# A minibinder on the helix and strands of a SLAP domain

The surface that this binder covers, on a SLAP domain-containing protein from Fictibacillus, is made of a short helix, several strands and their neighbouring loops. It mixes aliphatic and aromatic side chains with polar and charged ones. The binder is a helical miniprotein of 75 residues. Nothing here is measured: structures and outcomes alike are computed predictions.

Target sequence: MQRLMFEQKWDQTISEQDRALITNLFEQSKHEEGAPVKFTFVRSALNHKGDLLVMCLLHHFGGETLTFSEQELTYYEKGSAVAQSVFTITHTALPPHTSMPWTFIFPKQTVMKQPTLAHGELRL

Starting binder: NAKKLIEKFKKALKKAEEDGFPDIAARKGLFPFYMEGLIDEIKASGNLTEEEKKEFEEAIKGYDEFDAKYINPNQ

In silico complex, binder last:
Amino acid sequence: MQRLMFEQKWDQTISEQDRALITNLFEQSKHEEGAPVKFTFVRSALNHKGDLLVMCLLHHFGGETLTFSEQELTYYEKGSAVAQSVFTITHTALPPHTSMPWTFIFPKQTVMKQPTLAHGELRL
Amino acid sequence: NAKKLIEKFKKALKKAEEDGFPDIAARKGLFPFYMEGLIDEIKASGNLTEEEKKEFEEAIKGYDEFDAKYINPNQ
Repeated sequence: MQRLMFEQKWDQTISEQDRALITNLFEQSKHEEGAPVKFTFVRSALNHKGDLLVMCLLHHFGGETLTFSEQELTYYEKGSAVAQSVFTITHTALPPHTSMPWTFIFPKQTVMKQPTLAHGELRL
Repeated sequence: NAKKLIEKFKKALKKAEEDGFPDIAARKGLFPFYMEGLIDEIKASGNLTEEEKKEFEEAIKGYDEFDAKYINPNQ
């Protein structure tokens, strides 16, 4: 049974509105679709320096603790690669069968074309 | 109202620092979006006085240092 987990500081600071949004997205996307890891898009933005912020639900469907170490991720909009970078998540290990909201920050220099910021997709 | 928004921005940054820097990485999904929202509101509030512009620039510098140290240190 897949569980939704908020990292402790997220849980203490998230608005009721964002919690409801993320919970609804979790219920709609919590089922495995073949791959042991899945990303569900939540929102994106550019920060004031031009970095691309991509918030997603990170779904771990496997039976062992998941960590990210130097994992390449590509962000797509309408099937076109927009940004690509390497990520390590060292402070939070995902327990088995657990989904967690997380933001991946793509540095400006890794953004290959102008984002639309409408809807996107993260892929391994 | 720009001055009040700038004070709100500075308070949010100070609170993030006081809540513990090691845990800020875990908060980076919500906190960066919130801070960029405040920046947008400050810019939309209208013409800033010269004092307000200086205060805002200094606040942004502080946030950039925080970001480089805790949120996205590989920059």

Each step alters the best design so far and is compared with it. Changes are carried forward only when they improve the prediction.

## The His48 loop and the target's tryptophans

Step 1. When I39N and D67S are applied, contact with the target is predicted to weaken. In the starting binder, Ile39 rests against target His48, and Asp67 forms a salt bridge with target Lys49. The variant cannot be placed reliably on the target. Giving up a hydrophobic side chain and a complementary charge plausibly loosens the hold on this loop, though the two effects cannot be separated.

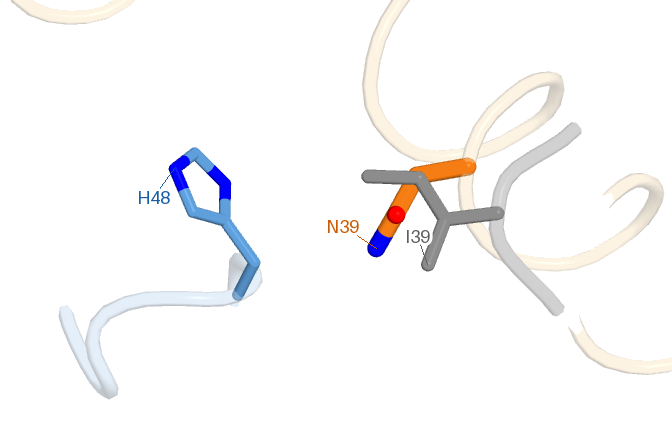
I39N beside target His48, with the old side chain gray, the new one orange and the target's residues blue. Throughout, dashed lines are the polar contacts of just the one model drawn; the text goes by what most predictions agree on, which may be fewer bonds.

Step 2. If K28H and L30P are made, the binder is expected to bind better. Before, binder Lys28 lies against target Trp102, and binder Leu30 against target Ile14. The pose now shifts: His28 keeps the Trp102 contact and hydrogen-bonds to the target's Trp10, Trp102 and Thr103, pairing backbone to backbone with the last. Pro30 touches target Trp10 as well as Ile14, while binder Asn72 leaves target Ile105. Proline suits the start of a helix and may steady the preceding turn, but the credit belongs to the pair. Both changes are carried forward.

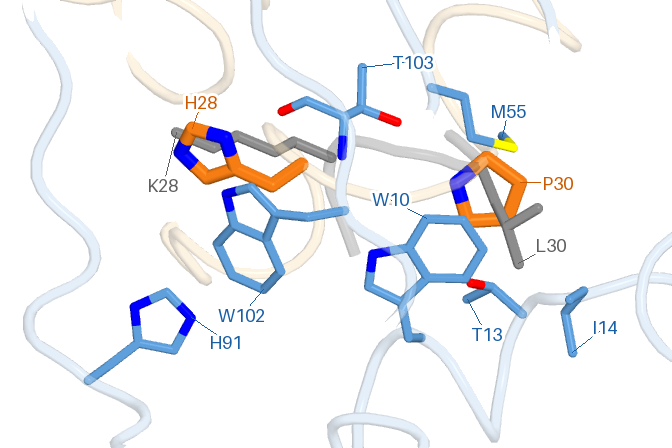
K28H and L30P among target residues including Trp10, Ile14, Trp102 and Thr103.

Step 3. With A25H and G29Y, the binder likely ranks far below the best design so far in predicted binding. Binder residue 25 trades target Lys9 for contact with His91 and a hydrogen bond to Glu7. Tyr29 reaches target Trp10, but the hydrogen bonds from binder Gly29 and His28 to target Thr103 disappear. The turn probably needs glycine's small size or backbone freedom to lie close to the strand.

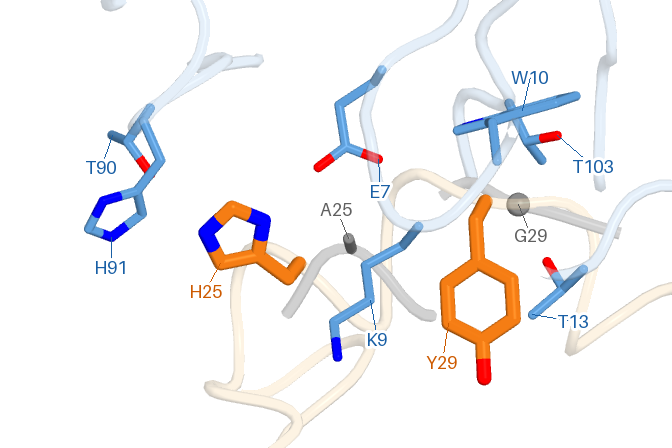
G29Y and A25H with target residues including Glu7, Lys9, Trp10, His91 and Thr103.

Step 4. When E36Y and D64M are applied, modelled contact with the target should weaken sharply. The binder's Glu36 and Asp64 both hydrogen-bond to target His48, and Glu36 also engages that residue's backbone and neighbouring Asn47. No dependable complex emerges without them, which suggests that at least one of these carboxylates helps anchor the binder.

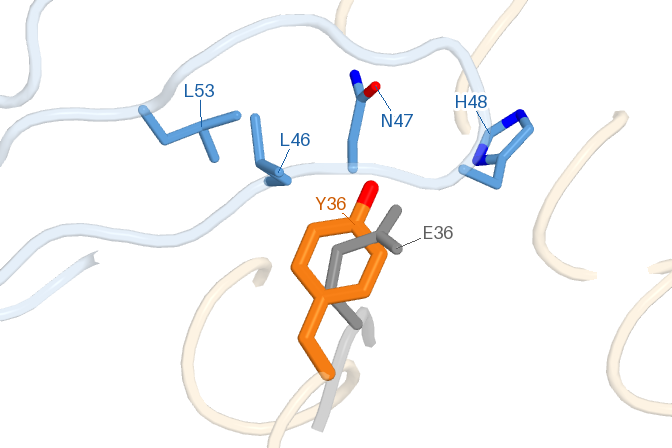
E36Y beside target Leu46, Asn47, His48 and Leu53.

## The strand face around Leu53, Met55 and Thr103

Step 5. If D23E and P32E are made, the binder is predicted to bind worse. Binder residue 23 has no lasting target contact in either form. Pro32 only grazes target Leu53, whereas Glu32 presses against it, and binder Gly29 loses its bond to target Thr103. A carboxylate is a poor partner for leucine, so the closer contact may bring no benefit.

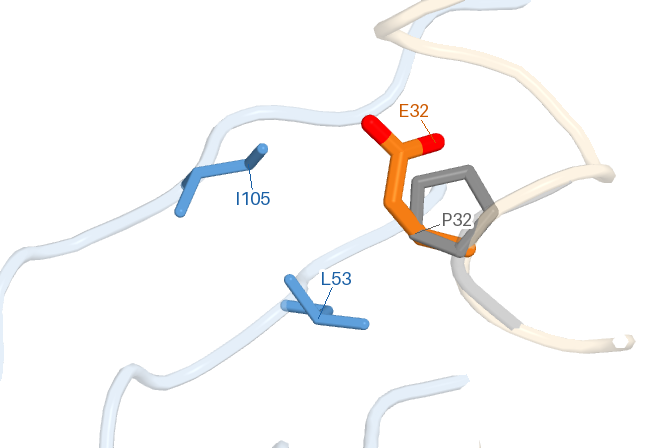
P32E beside target Leu53 and Ile105.

Step 6. With P30V and F33L, predicted binding falls far below that of the best design so far. Binder Phe33 spreads across the target's Arg43, Ser44, Ala45, Leu53, Met55 and Thr103, of which leucine reaches only Leu53 and Met55. Val30 retains target Trp10 and Ile14 and adds Thr13. Binder Ile24 gains target Trp102, while His28 loses a backbone bond to target Thr103. The shrunken footprint at position 33 is the likeliest cause.

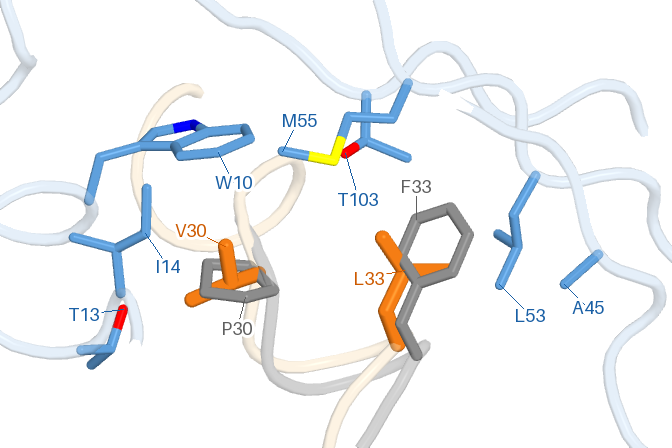
F33L and P30V with target residues including Trp10, Ile14, Leu53 and Met55.

Step 7. When G29L and P32F are applied, contact with the target is expected to weaken. Binder Leu29 meets target Lys9 and Trp10 but lacks glycine's bond to Thr103, and Phe32 merely brushes target Leu53 and Ile105. Binder Ala25 and His28 gain some packing, yet His28 loses a bond to the Thr103 backbone. As in step 3, a side chain at position 29 may disturb the turn.

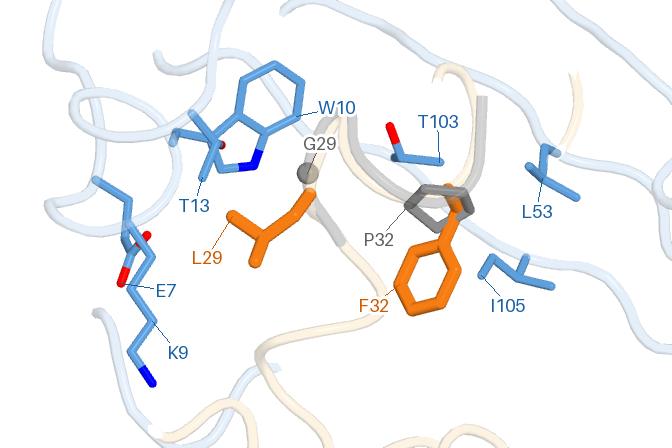
G29L and P32F with target residues including Lys9, Trp10, Leu53, Thr103 and Ile105.

Step 8. If R27D and F33K are made, the binder is predicted to bind much worse. Binder Arg27 has only a glancing contact with target Ile105, whereas Phe33 covers the strand face. The variant's position is too uncertain to read contacts from, but the cost of placing a charged lysine on that largely nonpolar patch is a reasonable explanation.

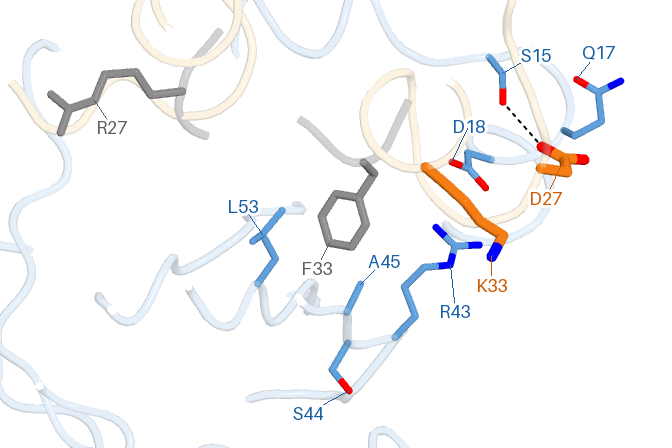
F33K and R27D with target residues including Arg43, Ser44, Ala45 and Leu53.

Step 9. With A25G and F33Y, the binder likely ranks alongside the best design so far in predicted binding. Binder Tyr33 preserves most of phenylalanine's packing and hydrogen-bonds to target Thr103 and the Met55 backbone. Gly25 only skims target Lys9, where alanine packs, and binder Gly29 loses its Thr103 bond. The patch appears to accept a polar aromatic ring, but the pair brings no net gain and is not kept.

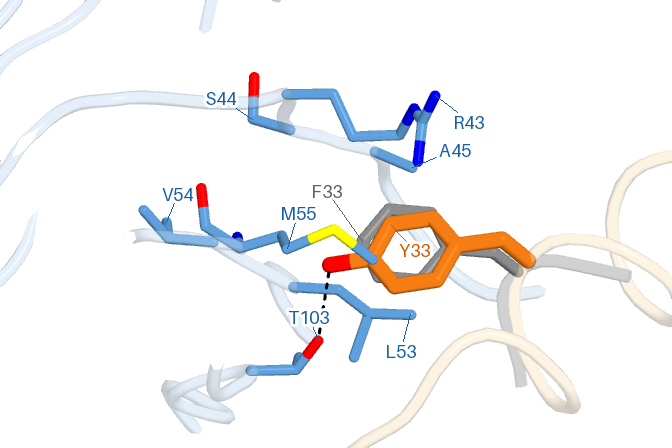
F33Y against target residues including Arg43, Leu53, Met55 and Thr103.

Step 10. When P30L and F33K are applied, computed contact with the target should weaken greatly. The binder gives up both the proline against target Trp10 and Ile14 and the ring on the strands, and no trustworthy arrangement is found. Lys33 is shared with step 8 and is the main suspect, although reverting to Leu30 may contribute.

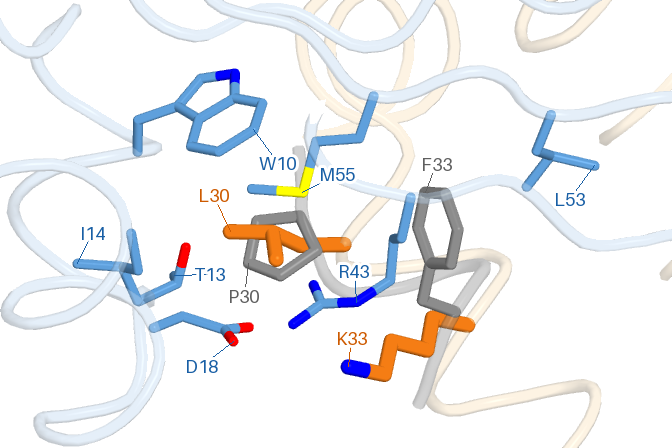
F33K and P30L with target residues including Trp10, Ile14, Arg43 and Met55.

Step 11. If P32W and E36G are made, the binder is expected to bind far worse. Glycine removes the binder side chain that bonds to target His48, while tryptophan adds bulk near target Leu53. Again the model settles on no clear complex. Loss of Glu36 is common to this step and step 4, although crowding or a less stable helix could also matter.

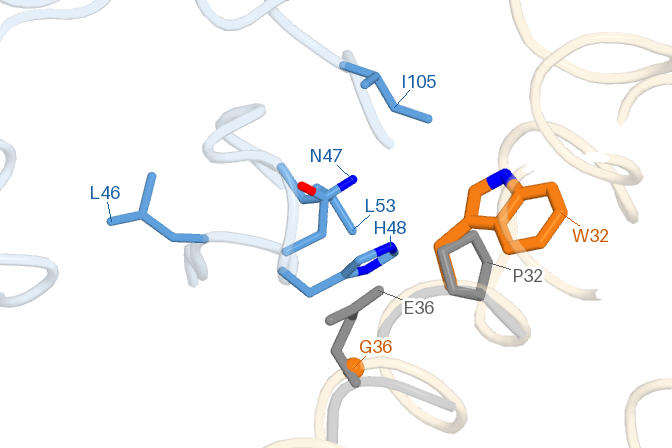
E36G and P32W with target residues including Asn47, His48, Leu53 and Ile105.

Step 12. With D23F and F33M, the binder is predicted to rank below the best design so far. Binder residue 23 still makes no steady contact. Met33 holds the target's Arg43, Ser44, Leu53 and Met55 but misses Ala45 and Thr103, while binder Asp64 gains a salt bridge to target Lys49. A flexible hydrophobic chain seems only a partial substitute for a flat ring.

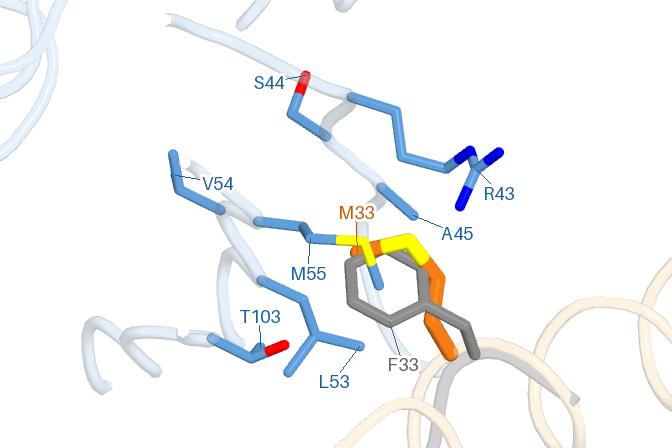
F33M against target residues including Arg43, Ala45, Leu53 and Met55.

Step 13. When R27E and F33W are applied, modelled binding should persist about unchanged. Binder Trp33 covers everything phenylalanine does, adds target Val54 and hydrogen-bonds to Thr103, while binder Gly29 loses its own bond there. Glu27, like arginine, scarcely reaches target Ile105. The strand face apparently has room for a larger ring, but neither change is retained.

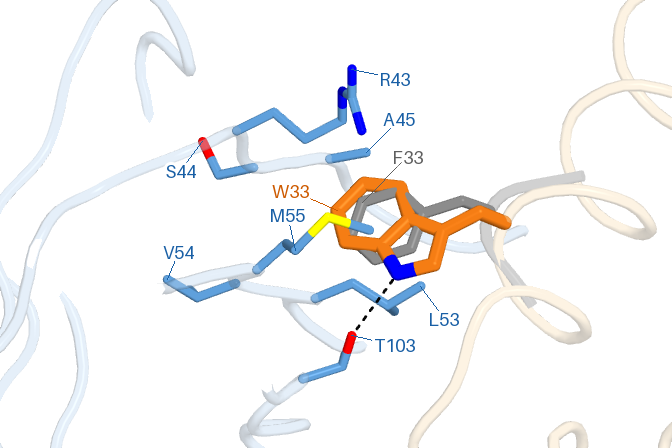
F33W against target residues including Leu53, Val54, Met55 and Thr103.

Step 14. If D19E and F33L are made, the binder is predicted to bind much worse. Binder Leu33 again reaches only target Leu53 and Met55, and Glu36 stops packing against target His48. Because D19E is conservative and has no stable contact before or after, this step points more directly than step 6 to the missing ring.

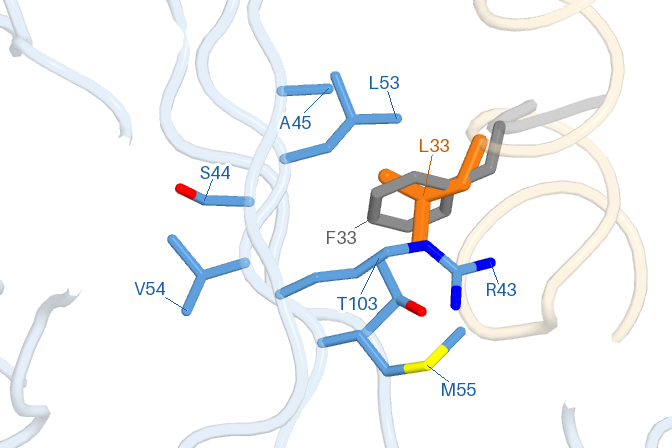
F33L against target residues including Arg43, Ala45, Leu53 and Met55.

## The surface near Ile105, Lys9 and Leu53

Step 15. With R27H and I71P, the binder likely ranks above the best design so far in predicted binding. Binder Arg27 and Ile71 each lightly touch target Ile105. Afterwards His27 grazes Ile105 and Thr103, and Pro71 has no persistent contact. Binder Phe33 gains target Val54, while His28 loses a bond to the Thr103 backbone. These small differences do not explain the improvement. Both changes are carried forward.

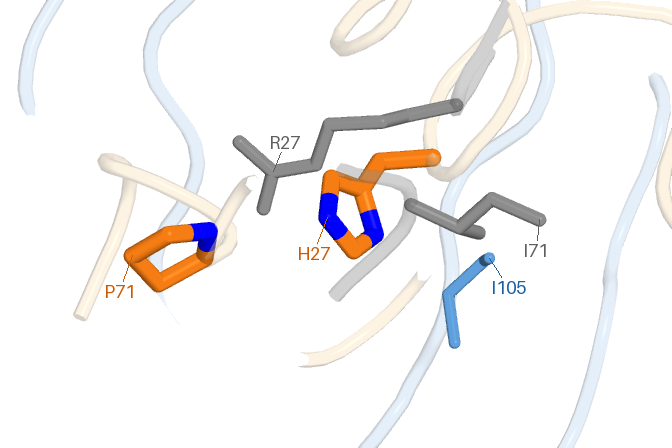
R27H and I71P with target Ile105.

Step 16. When F21L and I24T are applied, the hold on the target is expected to stay about the same. Binder Leu21 lies against target Lys9 just as phenylalanine does. Residue 24 exchanges the target's Glu7, Lys9 and His91 for Trp102, and binder Phe33 loses target Val54. This edge seems to tolerate different packing arrangements. The changes are not kept.

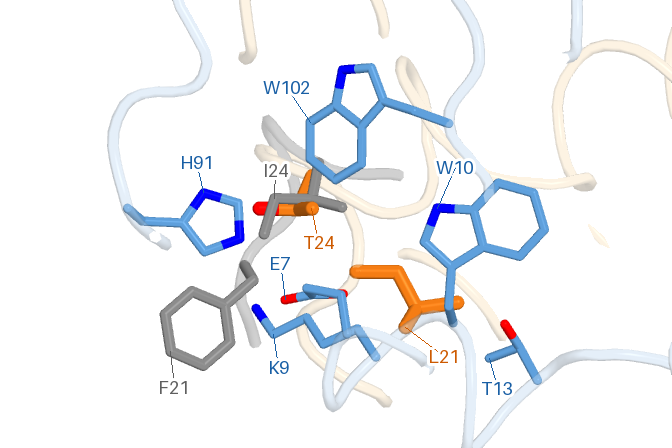
I24T and F21L with target residues including Glu7, Lys9, His91 and Trp102.

Step 17. If D19E and P32S are made, the binder is predicted to bind worse. Binder Pro32 by now sits against target Leu53, which serine hardly reaches. Residue 19 loses faint contacts with target Lys9 and Gln12, binder Gly29 loses its Thr103 bond, and Phe33 leaves target Val54. Every replacement of Pro32 accompanies a decline, so its rigid ring may help position its neighbours, although none is tested alone.

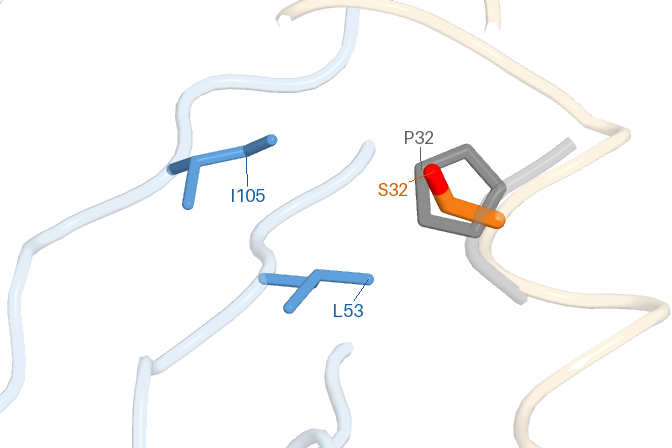
P32S beside target Leu53 and Ile105.

## The whole interface

The best design overall carries R27H, K28H, L30P and I71P. It is predicted to bind far better than the starting binder, and its interface is modelled with confidence.

Final binder: NAKKLIEKFKKALKKAEEDGFPDIAAHHGPFPFYMEGLIDEIKASGNLTEEEKKEFEEAIKGYDEFDAKYPNPNQ

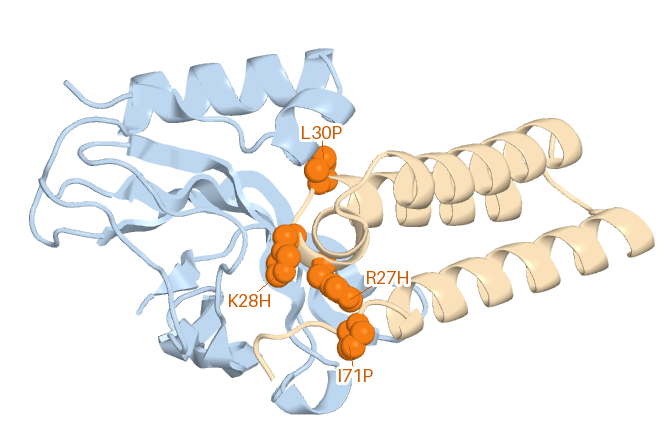
The final complex, with the target pale blue, the binder pale orange and the side chains that differ from the start as orange spheres.

The predictions favor an aromatic ring at binder position 33, spread over the target's strands around Ala45, Leu53 and Met55. Designs with phenylalanine, tyrosine or tryptophan fare about equally, the one with methionine worse, and those with leucine or lysine far worse.

Next to the ring, they favor a compact segment of binder His28, Gly29, Pro30 and Pro32, which offers its backbone to target Thr103 and its side chains to Trp102, Trp10 and Leu53. At the target's His48 and Lys49, they favor keeping the binder's acidic Glu36, Asp64 and Asp67 together with hydrophobic Ile39. Binder His27 and Pro71 are favored jointly, for reasons the contacts leave open.

Because the changes come in pairs, each preference for a single position is an inference. On that footing, the predictions favor avoiding bulk at position 29, replacement of Pro32, a non-aromatic residue at 33, and removal of the carboxylates that face the target's His48 loop.